The surface this binder covers is mostly helical, with small and greasy side chains in the middle and charged ones around the rim. It belongs to a GCN5-related N-acetyltransferase from Terriglobia, and the binder, a 93-residue miniprotein, lays its second and third helices across it. Every structure and binding effect described here is computed; none is measured.

Target sequence: MRLEPLSIAAAPALLAMMRLMQIDDPWSVPFDEARALAAVELMLRNPNFGLAWFLEHDGRHIGYIVLSWDYSLEYGGRNAWVDEFFIFSEFRGKGFGAQALELFEQEALAAGATAIHLGVNPGNPAEHLYRRSGFVGHQRYLMTKFLS

Starting binder: SSSSSSASSSERAEFEQDLLELLEAASKSDSPGLRDVAKIKRSDVESGSYPSSKALISGLGTVLSALLDPGGDAEKIRRLFRKAEESAEKIDS

Predicted starting complex, target first:
């Protein structure tokens, strides 16, 4: 497996996978395709917001992973979020998730990140993957206030 | 649905007919992912909720590249994809 960087021309392809992700792991807000496409295109033009890769295996894009950059005094500077992480159901349970996280970690380390974060809902089977990959759970709640 | 001239309406109707033929074939695939994308995109066509024909076709092309194996109905699905791709080009040209 390798991470293939997305070009702006690939934004519709990423969006198609994001729609499929909504079946298994829906966003906390309604998925609006036009708004999502615009957000993806803006991120791809501005790598300071984040990075996106296809998960490439045997000449196929079997999923995607998205890095969102963050800066935290608590974690000593630059850190990264696994903002989006999707593998087609046909390729799950085959170790590709662990390979993708390892490659993501290498990208974050190369860019000087000191920590990697993600959110996972209680009961989501992916939690087992994240713990095996070295993620440690917190006793904190993630809380969101919408400003618009 | 989008507003259009009679020429634009005819081209859009041709694309949507070609697309629905493709989605019907994909809905019968052995791939759960192809069946799921067929359901989603049929709903988008019926409601008029998609950004453009070019974006829709590009997204479908990626899913087909990932999930379509040789054999079965793969040749039929690829042929239907090329047909829908061609009619999409008429709208955006």
């Amino acid at each position: 497996m390798r991470l293939e960087p997305l070009s702006i021309a690939a934004a519709p392809a990423l969006l198609a996978m994001m729609r499929l992700m909504q079946i298994d792991d829906p966003w906390s807000v309604p998925f609006d395709e036009a708004r999502a496409l615009a957000a993806v295109e803006l991120m791809l033009r501005n790598p300071n917001f984040g990075l996106a890769w296809f998960l490439e295996h045997d000449g196929r894009h079997i999923g995607y992973i998205v890095l969102s950059w963050d800066y935290s005094l608590e974690y000593g500077g630059r850190n990264a979020w696994v903002d989006e992480f999707f593998i087609f159901s046909e390729f799950r349970g085959k170790g590709f998730g662990a390979q993708a996280l390892e490659l993501f970690e290498q990208e974050a380390l190369a860019a000087g990140a000191t920590a990697i974060h993600l959110g996972v809902n209680p009961g989501n089977p992916a939690e087992h993957l994240y713990r095996r990959s070295g993620f440690v759970g917190h006793q904190r709640y993630l809380m969101t206030k919408f400003l618009s | 649905s989008s507003s259009s001239s009679s020429a634009s309406s005819s081209e859009r109707a041709e694309f949507e007919q070609d697309l629905l033929e493709l989605l019907e074939a994909a809905s019968k695939s052995d791939s759960p992912g192809l069946r799921d994308v067929a359901k989603i995109k049929r709903s988008d066509v019926e409601s008029g909720s998609y950004p453009s024909s070019k974006a829709l076709i590009s997204g479908l092309g990626t899913v087909l590249s990932a999930l379509l194996d040789p054999g079965g109905d793969a040749e039929k699905i690829r042929r239907l994809f090329r047909k829908a791709e061609e009619s999409a080009e008429k709208i955006d040209s």

The target's P12, A13, A16, L20, I23 and F88 form the nonpolar middle, bordered by its R19, E33, R60 and E90. Each step makes replacements in the best design so far, initially the starting binder.

We begin with D36→Y and A55→G. The binder's D36, in helix 2, rests against target I23, and its A55, in helix 3, against target P12. All told, this variant is predicted to bind far more weakly, and it is dropped. It has no reliable placement on the target. Tyrosine's bulk or glycine's tendency to loosen a helix could be responsible.

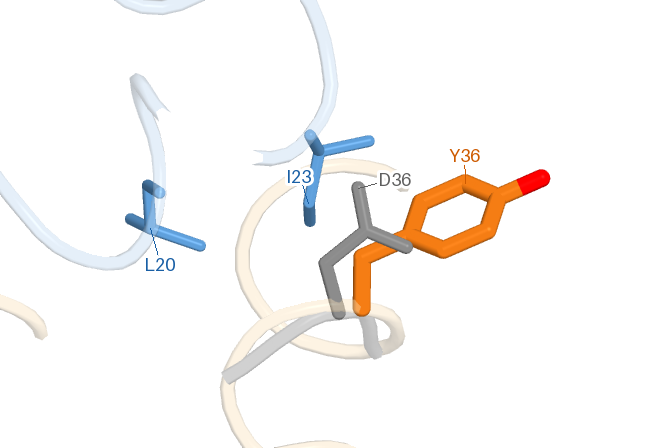
D36→Y near target L20 and I23, with the variant laid onto the earlier design's pose, the old side chain in gray, the new one in orange and target residues in blue. In every panel, a dashed line is a polar contact in that particular model; the text follows the consensus of the predictions, so the two can differ.

Next, I40→M changes a helix 2 isoleucine that lies against target R19 and I23. With it, the binder is expected to grip worse. Methionine keeps those partners and reaches target L20 too, while binder K41 moves away from the like charge of target R19. These contacts don't explain the loss, though a more flexible side chain may cost more to hold still.

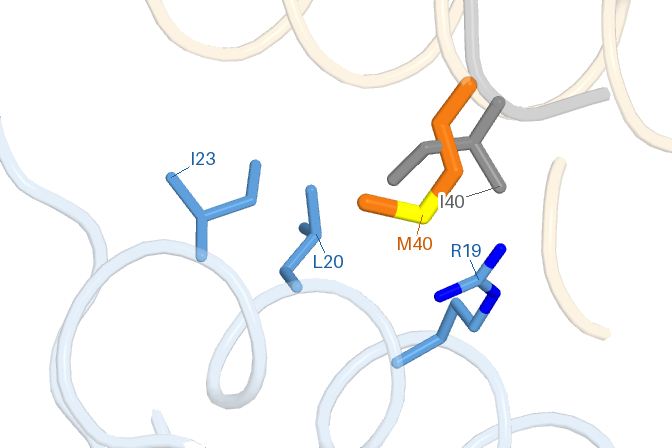
I40→M beside target R19, L20 and I23.

A55→S and T62→H alter helix 3 where it meets target P12 and A13, respectively. Predicted binding resembles that of the best design so far, and neither is kept. Serine only grazes target P12, and histidine takes over the contact with target A13. Both sites seem to allow some polarity.

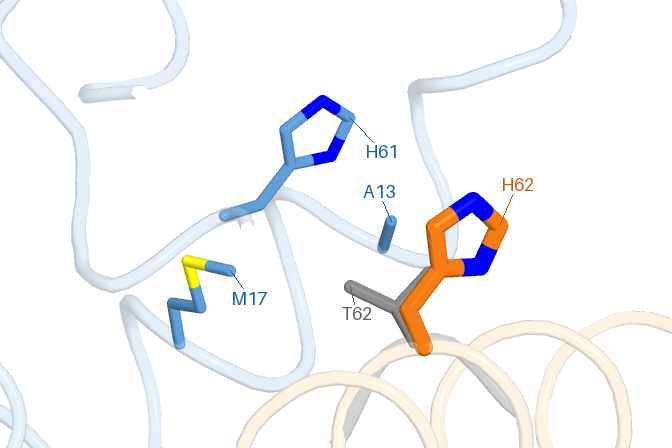
T62→H with target A13, M17 and H61.

P51→V replaces a loop proline touching target E33, and G59→P a helix 3 glycine that skims target P12, A13 and A16. Modelled binding is worse than that of the best design so far. No dependable bound structure emerges. Proline in mid-helix breaks backbone hydrogen bonding, which makes it a suspect, but the loop change may contribute.

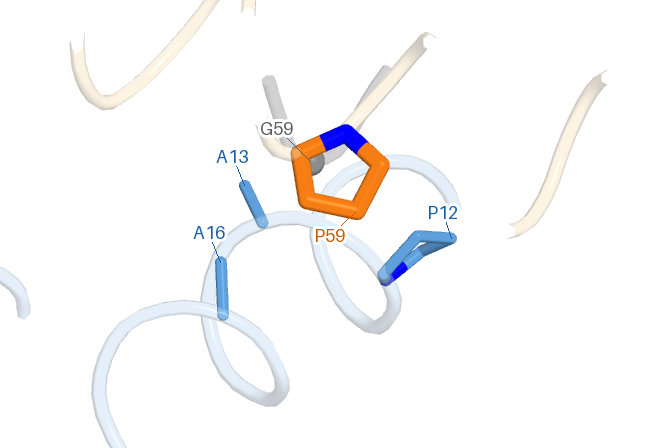
G59→P facing target P12, A13 and A16.

K41→N removes a helix 2 charge that forms a salt bridge with target E33 but also sits near the positive target R19. Overall, the variant is predicted to bind about the same, so lysine stays. Asparagine hydrogen-bonds to target R19, and binder V63 picks up target L20. Giving up an attraction and a repulsion together may be a roughly even trade.

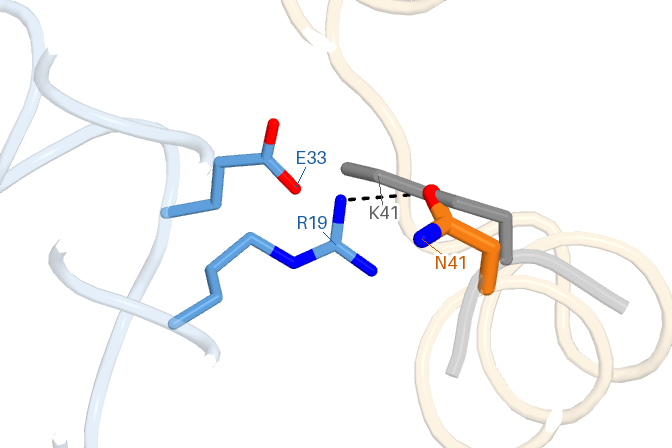
K41→N with target R19 and E33.

The next step pairs S31→R with G59→V. The loop serine hydrogen-bonds to target E90, and the glycine lies just over target P12, A13 and A16. This binder's computed grip is far worse. Its position on the target is uncertain. Valine may crowd a close approach between helices, or the serine's hydrogen bond may be missed.

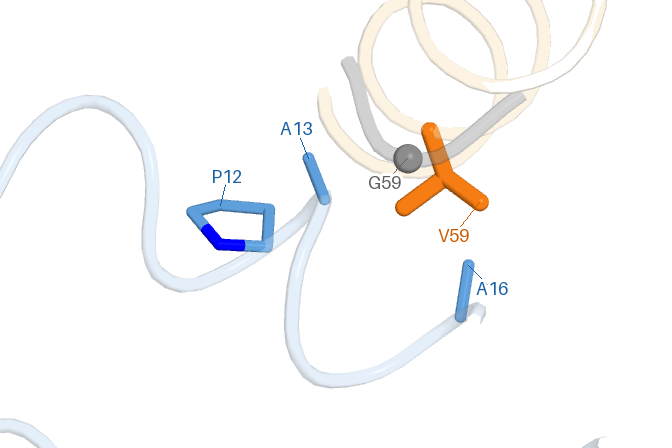
G59→V facing target P12, A13 and A16.

L67→M changes a helix 3 leucine nestled against target F88 and E90. Predicted binding trails far behind that of the best design so far. This replacement alone leaves the binder without a convincing bound arrangement. Methionine is also hydrophobic, so leucine's branched shape is probably what matters.

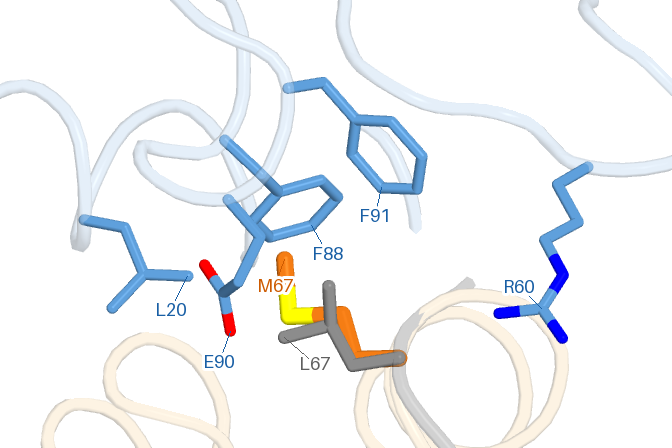
L67→M, laid onto the earlier design's pose, among target L20, R60, F88, E90 and F91.

P32→G and A55→Q replace a helix 2 proline touching target E90 and the alanine on target P12. Binding afterward is expected to be worse. There is no trustworthy complex to inspect. Glycine could loosen the start of helix 2, or glutamine could be too long for alanine's space.

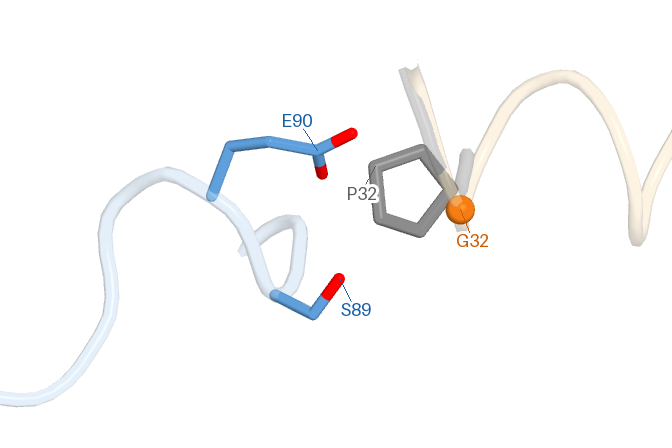
P32→G beside target S89 and E90.

A55→R now comes with L67→M, changing the contact with target P12 along with those to target F88 and E90. Taken together, they give a variant predicted to bind far more weakly. It cannot be placed with confidence. The methionine causes a large loss by itself, so this says little about arginine.

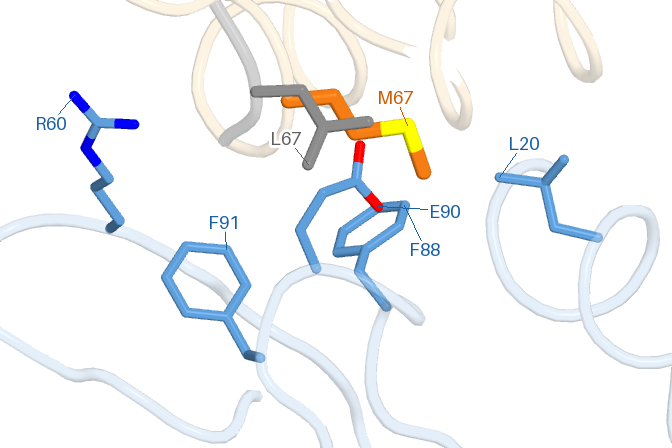
L67→M in this variant, overlaid on the earlier design's pose, with target L20, R60, F88, E90 and F91.

T62→H and L67→F put rings in place of the threonine on target A13 and the leucine on target F88 and E90. With both, the modelled grip is far worse. The bound geometry is unresolved. Histidine is tolerated alongside A55→S, so suspicion falls on phenylalanine, whose flat ring may fit poorly where leucine sits.

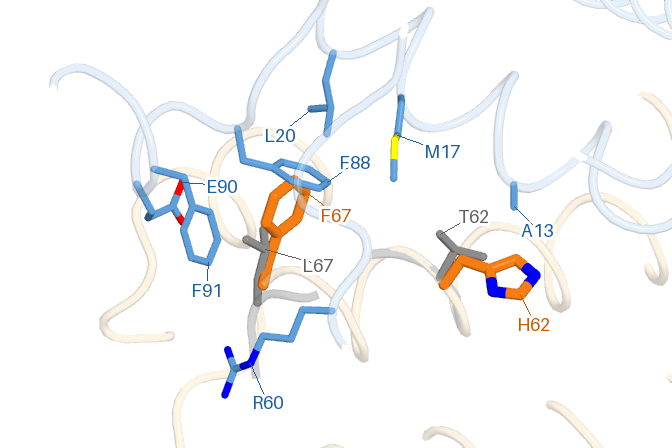
L67→F and T62→H, laid onto the earlier design's pose, with target A13, M17, L20, R60, F88, E90 and F91.

D44→W replaces a helix 2 aspartate that forms a salt bridge with target R19 near the negative target E33, while T62→I changes the contact with target A13. Computed binding falls far short of the best design so far, still the starting binder. No clear docking position appears. Trading a salt bridge for a bulky ring is a plausible cause, though neither replacement is tested alone.

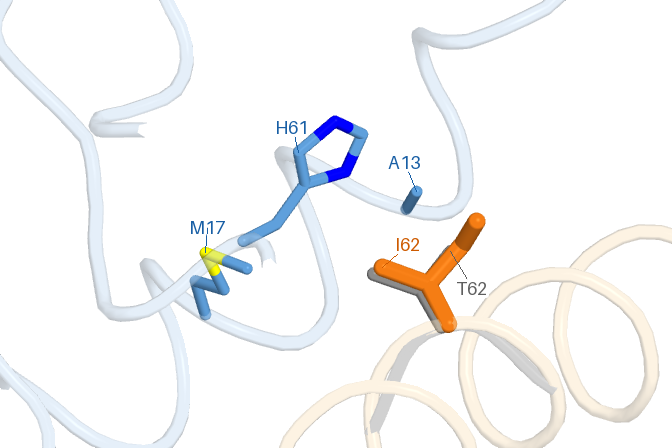
T62→I with target A13, M17 and H61.

G33→D and P51→L come next. The glycine, early in helix 2, hydrogen-bonds through its backbone to target E90, and the loop proline leans on target E33. Predicted binding is far better than that of the best design so far, and both replacements carry forward.

Binder D33 fits against target L20, F88 and S89, and hydrogen-bonds to both the side chain and backbone of that serine. Binder L51 spans target E33 and A34. There are costs: the aspartate sits near the negative target E90, binder P32 leaves that glutamate, and binder I40 leaves target I23. The new polar anchor and broader loop contact probably outweigh these, but their shares can't be separated.

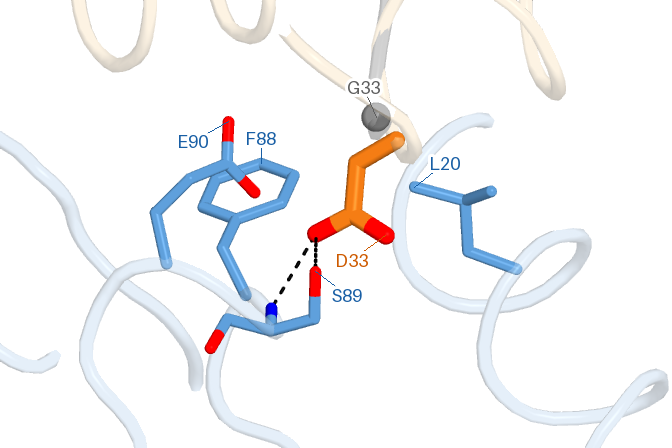
G33→D among target L20, F88, S89 and E90.

On this new base, D36→F changes the aspartate on target I23, and L51→Y the leucine on target E33 and A34. All told, the variant is expected to bind far more weakly, and it is set aside. Phenylalanine touches target L20 and I23, tyrosine shifts to target A34 and L37, and binder D33 no longer sits snugly against target S89. The rings may disturb the fit at that anchor, even while finding greasy partners of their own.

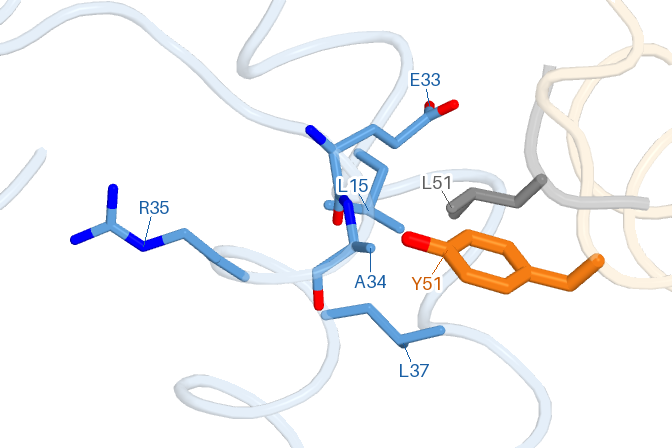
L51→Y with target L15, E33, A34, R35 and L37.

T62→D and A66→F both lie in helix 3. The threonine meets target A13, while the alanine touches target F88 and makes a backbone hydrogen bond to target R60. With these, the binder is predicted to grip worse. Those contacts survive, and phenylalanine adds target M17, F54 and H61. Elsewhere, however, binder K41 loses its salt bridge to target E33, and binder L51 leaves target E33 and A34. Bulk at one end may lift the other, and aspartate may be ill suited to a nonpolar neighbor.

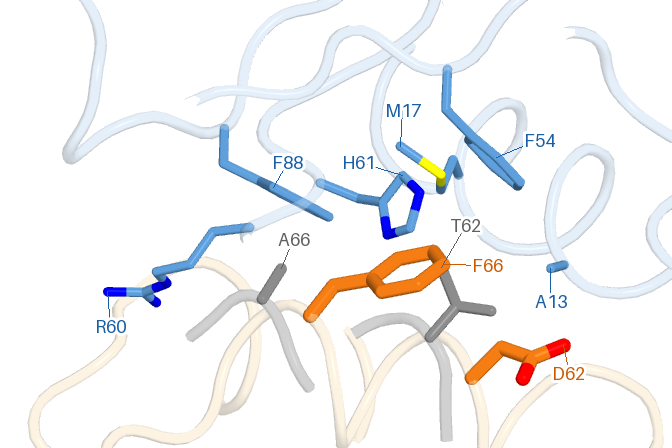
A66→F and T62→D with target A13, M17, F54, R60, H61 and F88.

S31→R is now paired with G59→Y, replacing the serine bonded to target E90 and the glycine over target P12, A13 and A16. Modelled binding trails that of the best design so far. Arginine only brushes target E90, and tyrosine lies against target L15 and A16. Binder D33 loses its close packing with target S89, and binder L51 loses target E33 and A34. The ring may wedge the helices apart, though the missing hydrogen bond could matter too.

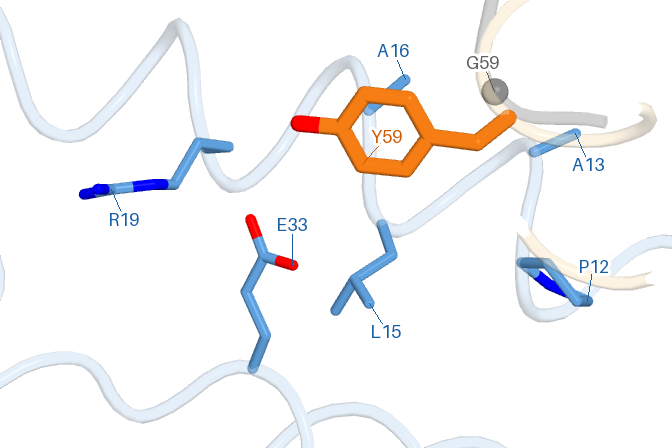
G59→Y with target P12, A13, L15, A16, R19 and E33.

S58→I changes a helix 3 serine that scarcely reaches target P12 and A13. Binding afterward is predicted to be better than that of the best design so far, and the replacement is kept. Isoleucine settles against both target residues, although binder V63 loses touch with target F88. A larger nonpolar side chain probably covers surface that serine leaves exposed.

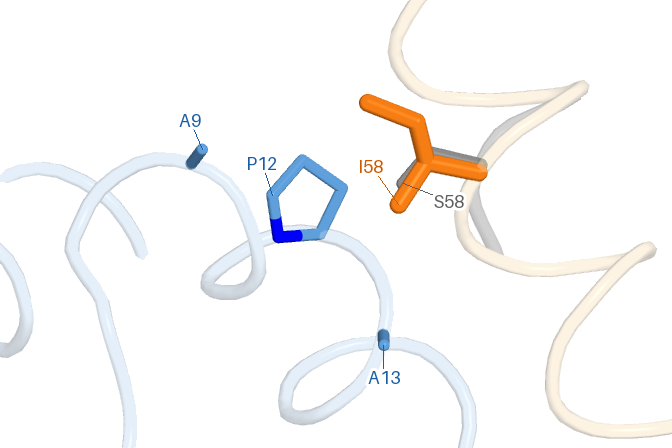
S58→I beside target A9, P12 and A13.

V37→L and T62→A replace a helix 2 valine on target L20 and the threonine on target A13. Computed binding surpasses that of the best design so far, and both are kept. Each new residue holds the same partner, while binder V63 regains target F88 and binder I58 gives up target A13. Leucine and alanine suit helices better than valine and threonine do, and may let the binder seat more comfortably, but the gain belongs to the pair.

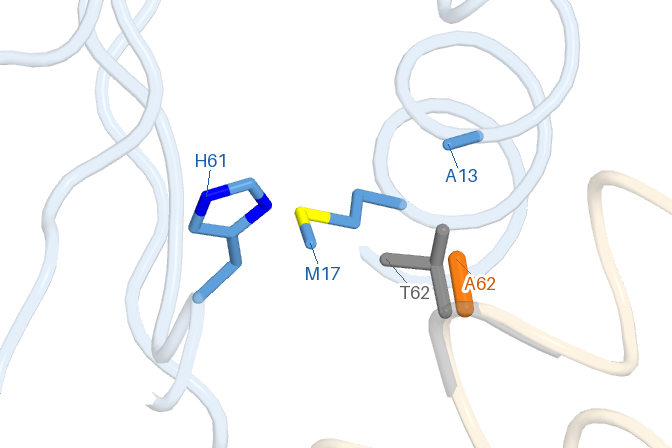
T62→A with target A13, M17 and H61.

That variant is the best design overall. It carries G33→D, V37→L, P51→L, S58→I and T62→A, has a confidently modelled interface, and is predicted to bind far better than the start.

Final binder: SSSSSSASSSERAEFEQDLLELLEAASKSDSPDLRDLAKIKRSDVESGSYLSSKALIIGLGAVLSALLDPGGDAEKIRRLFRKAEESAEKIDS

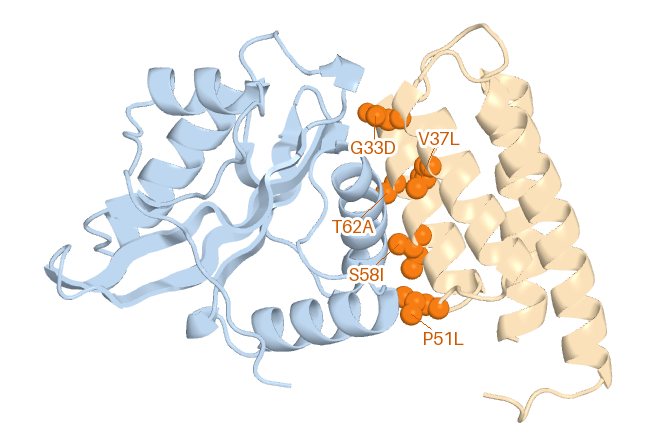
The whole final complex, with the target in pale blue, the binder in pale orange and the side chains that differ from the start as orange spheres.

The predictions favor a binder that covers this target's nonpolar middle with modest aliphatic side chains. The clearest cases, each tested alone, are binder L67 on target F88, binder I58 on target P12, and binder I40 along target R19. Support for leucine at binder 37, on target L20, and alanine at binder 62, on target A13, is shared. So is support for the pair behind the largest predicted gain: aspartate at binder 33, hydrogen-bonded to target S89, and leucine at binder 51, which ends up against target E33, A34 and L37.

Around the rim, the favored design keeps polar partners: binder S31 for target E90, binder D44 for target R19, and binder D69 for target R60. Binder 41 accepts lysine or asparagine. The predictions disfavor methionine at binder 40 or 67. With less certainty, because the replacements come in pairs, they favor keeping binder 55, 59 and 66 small and avoiding aromatic rings at binder 36, 44, 51 and 67. On this surface, a larger side chain seems to help only when the rest of the binder can stay seated.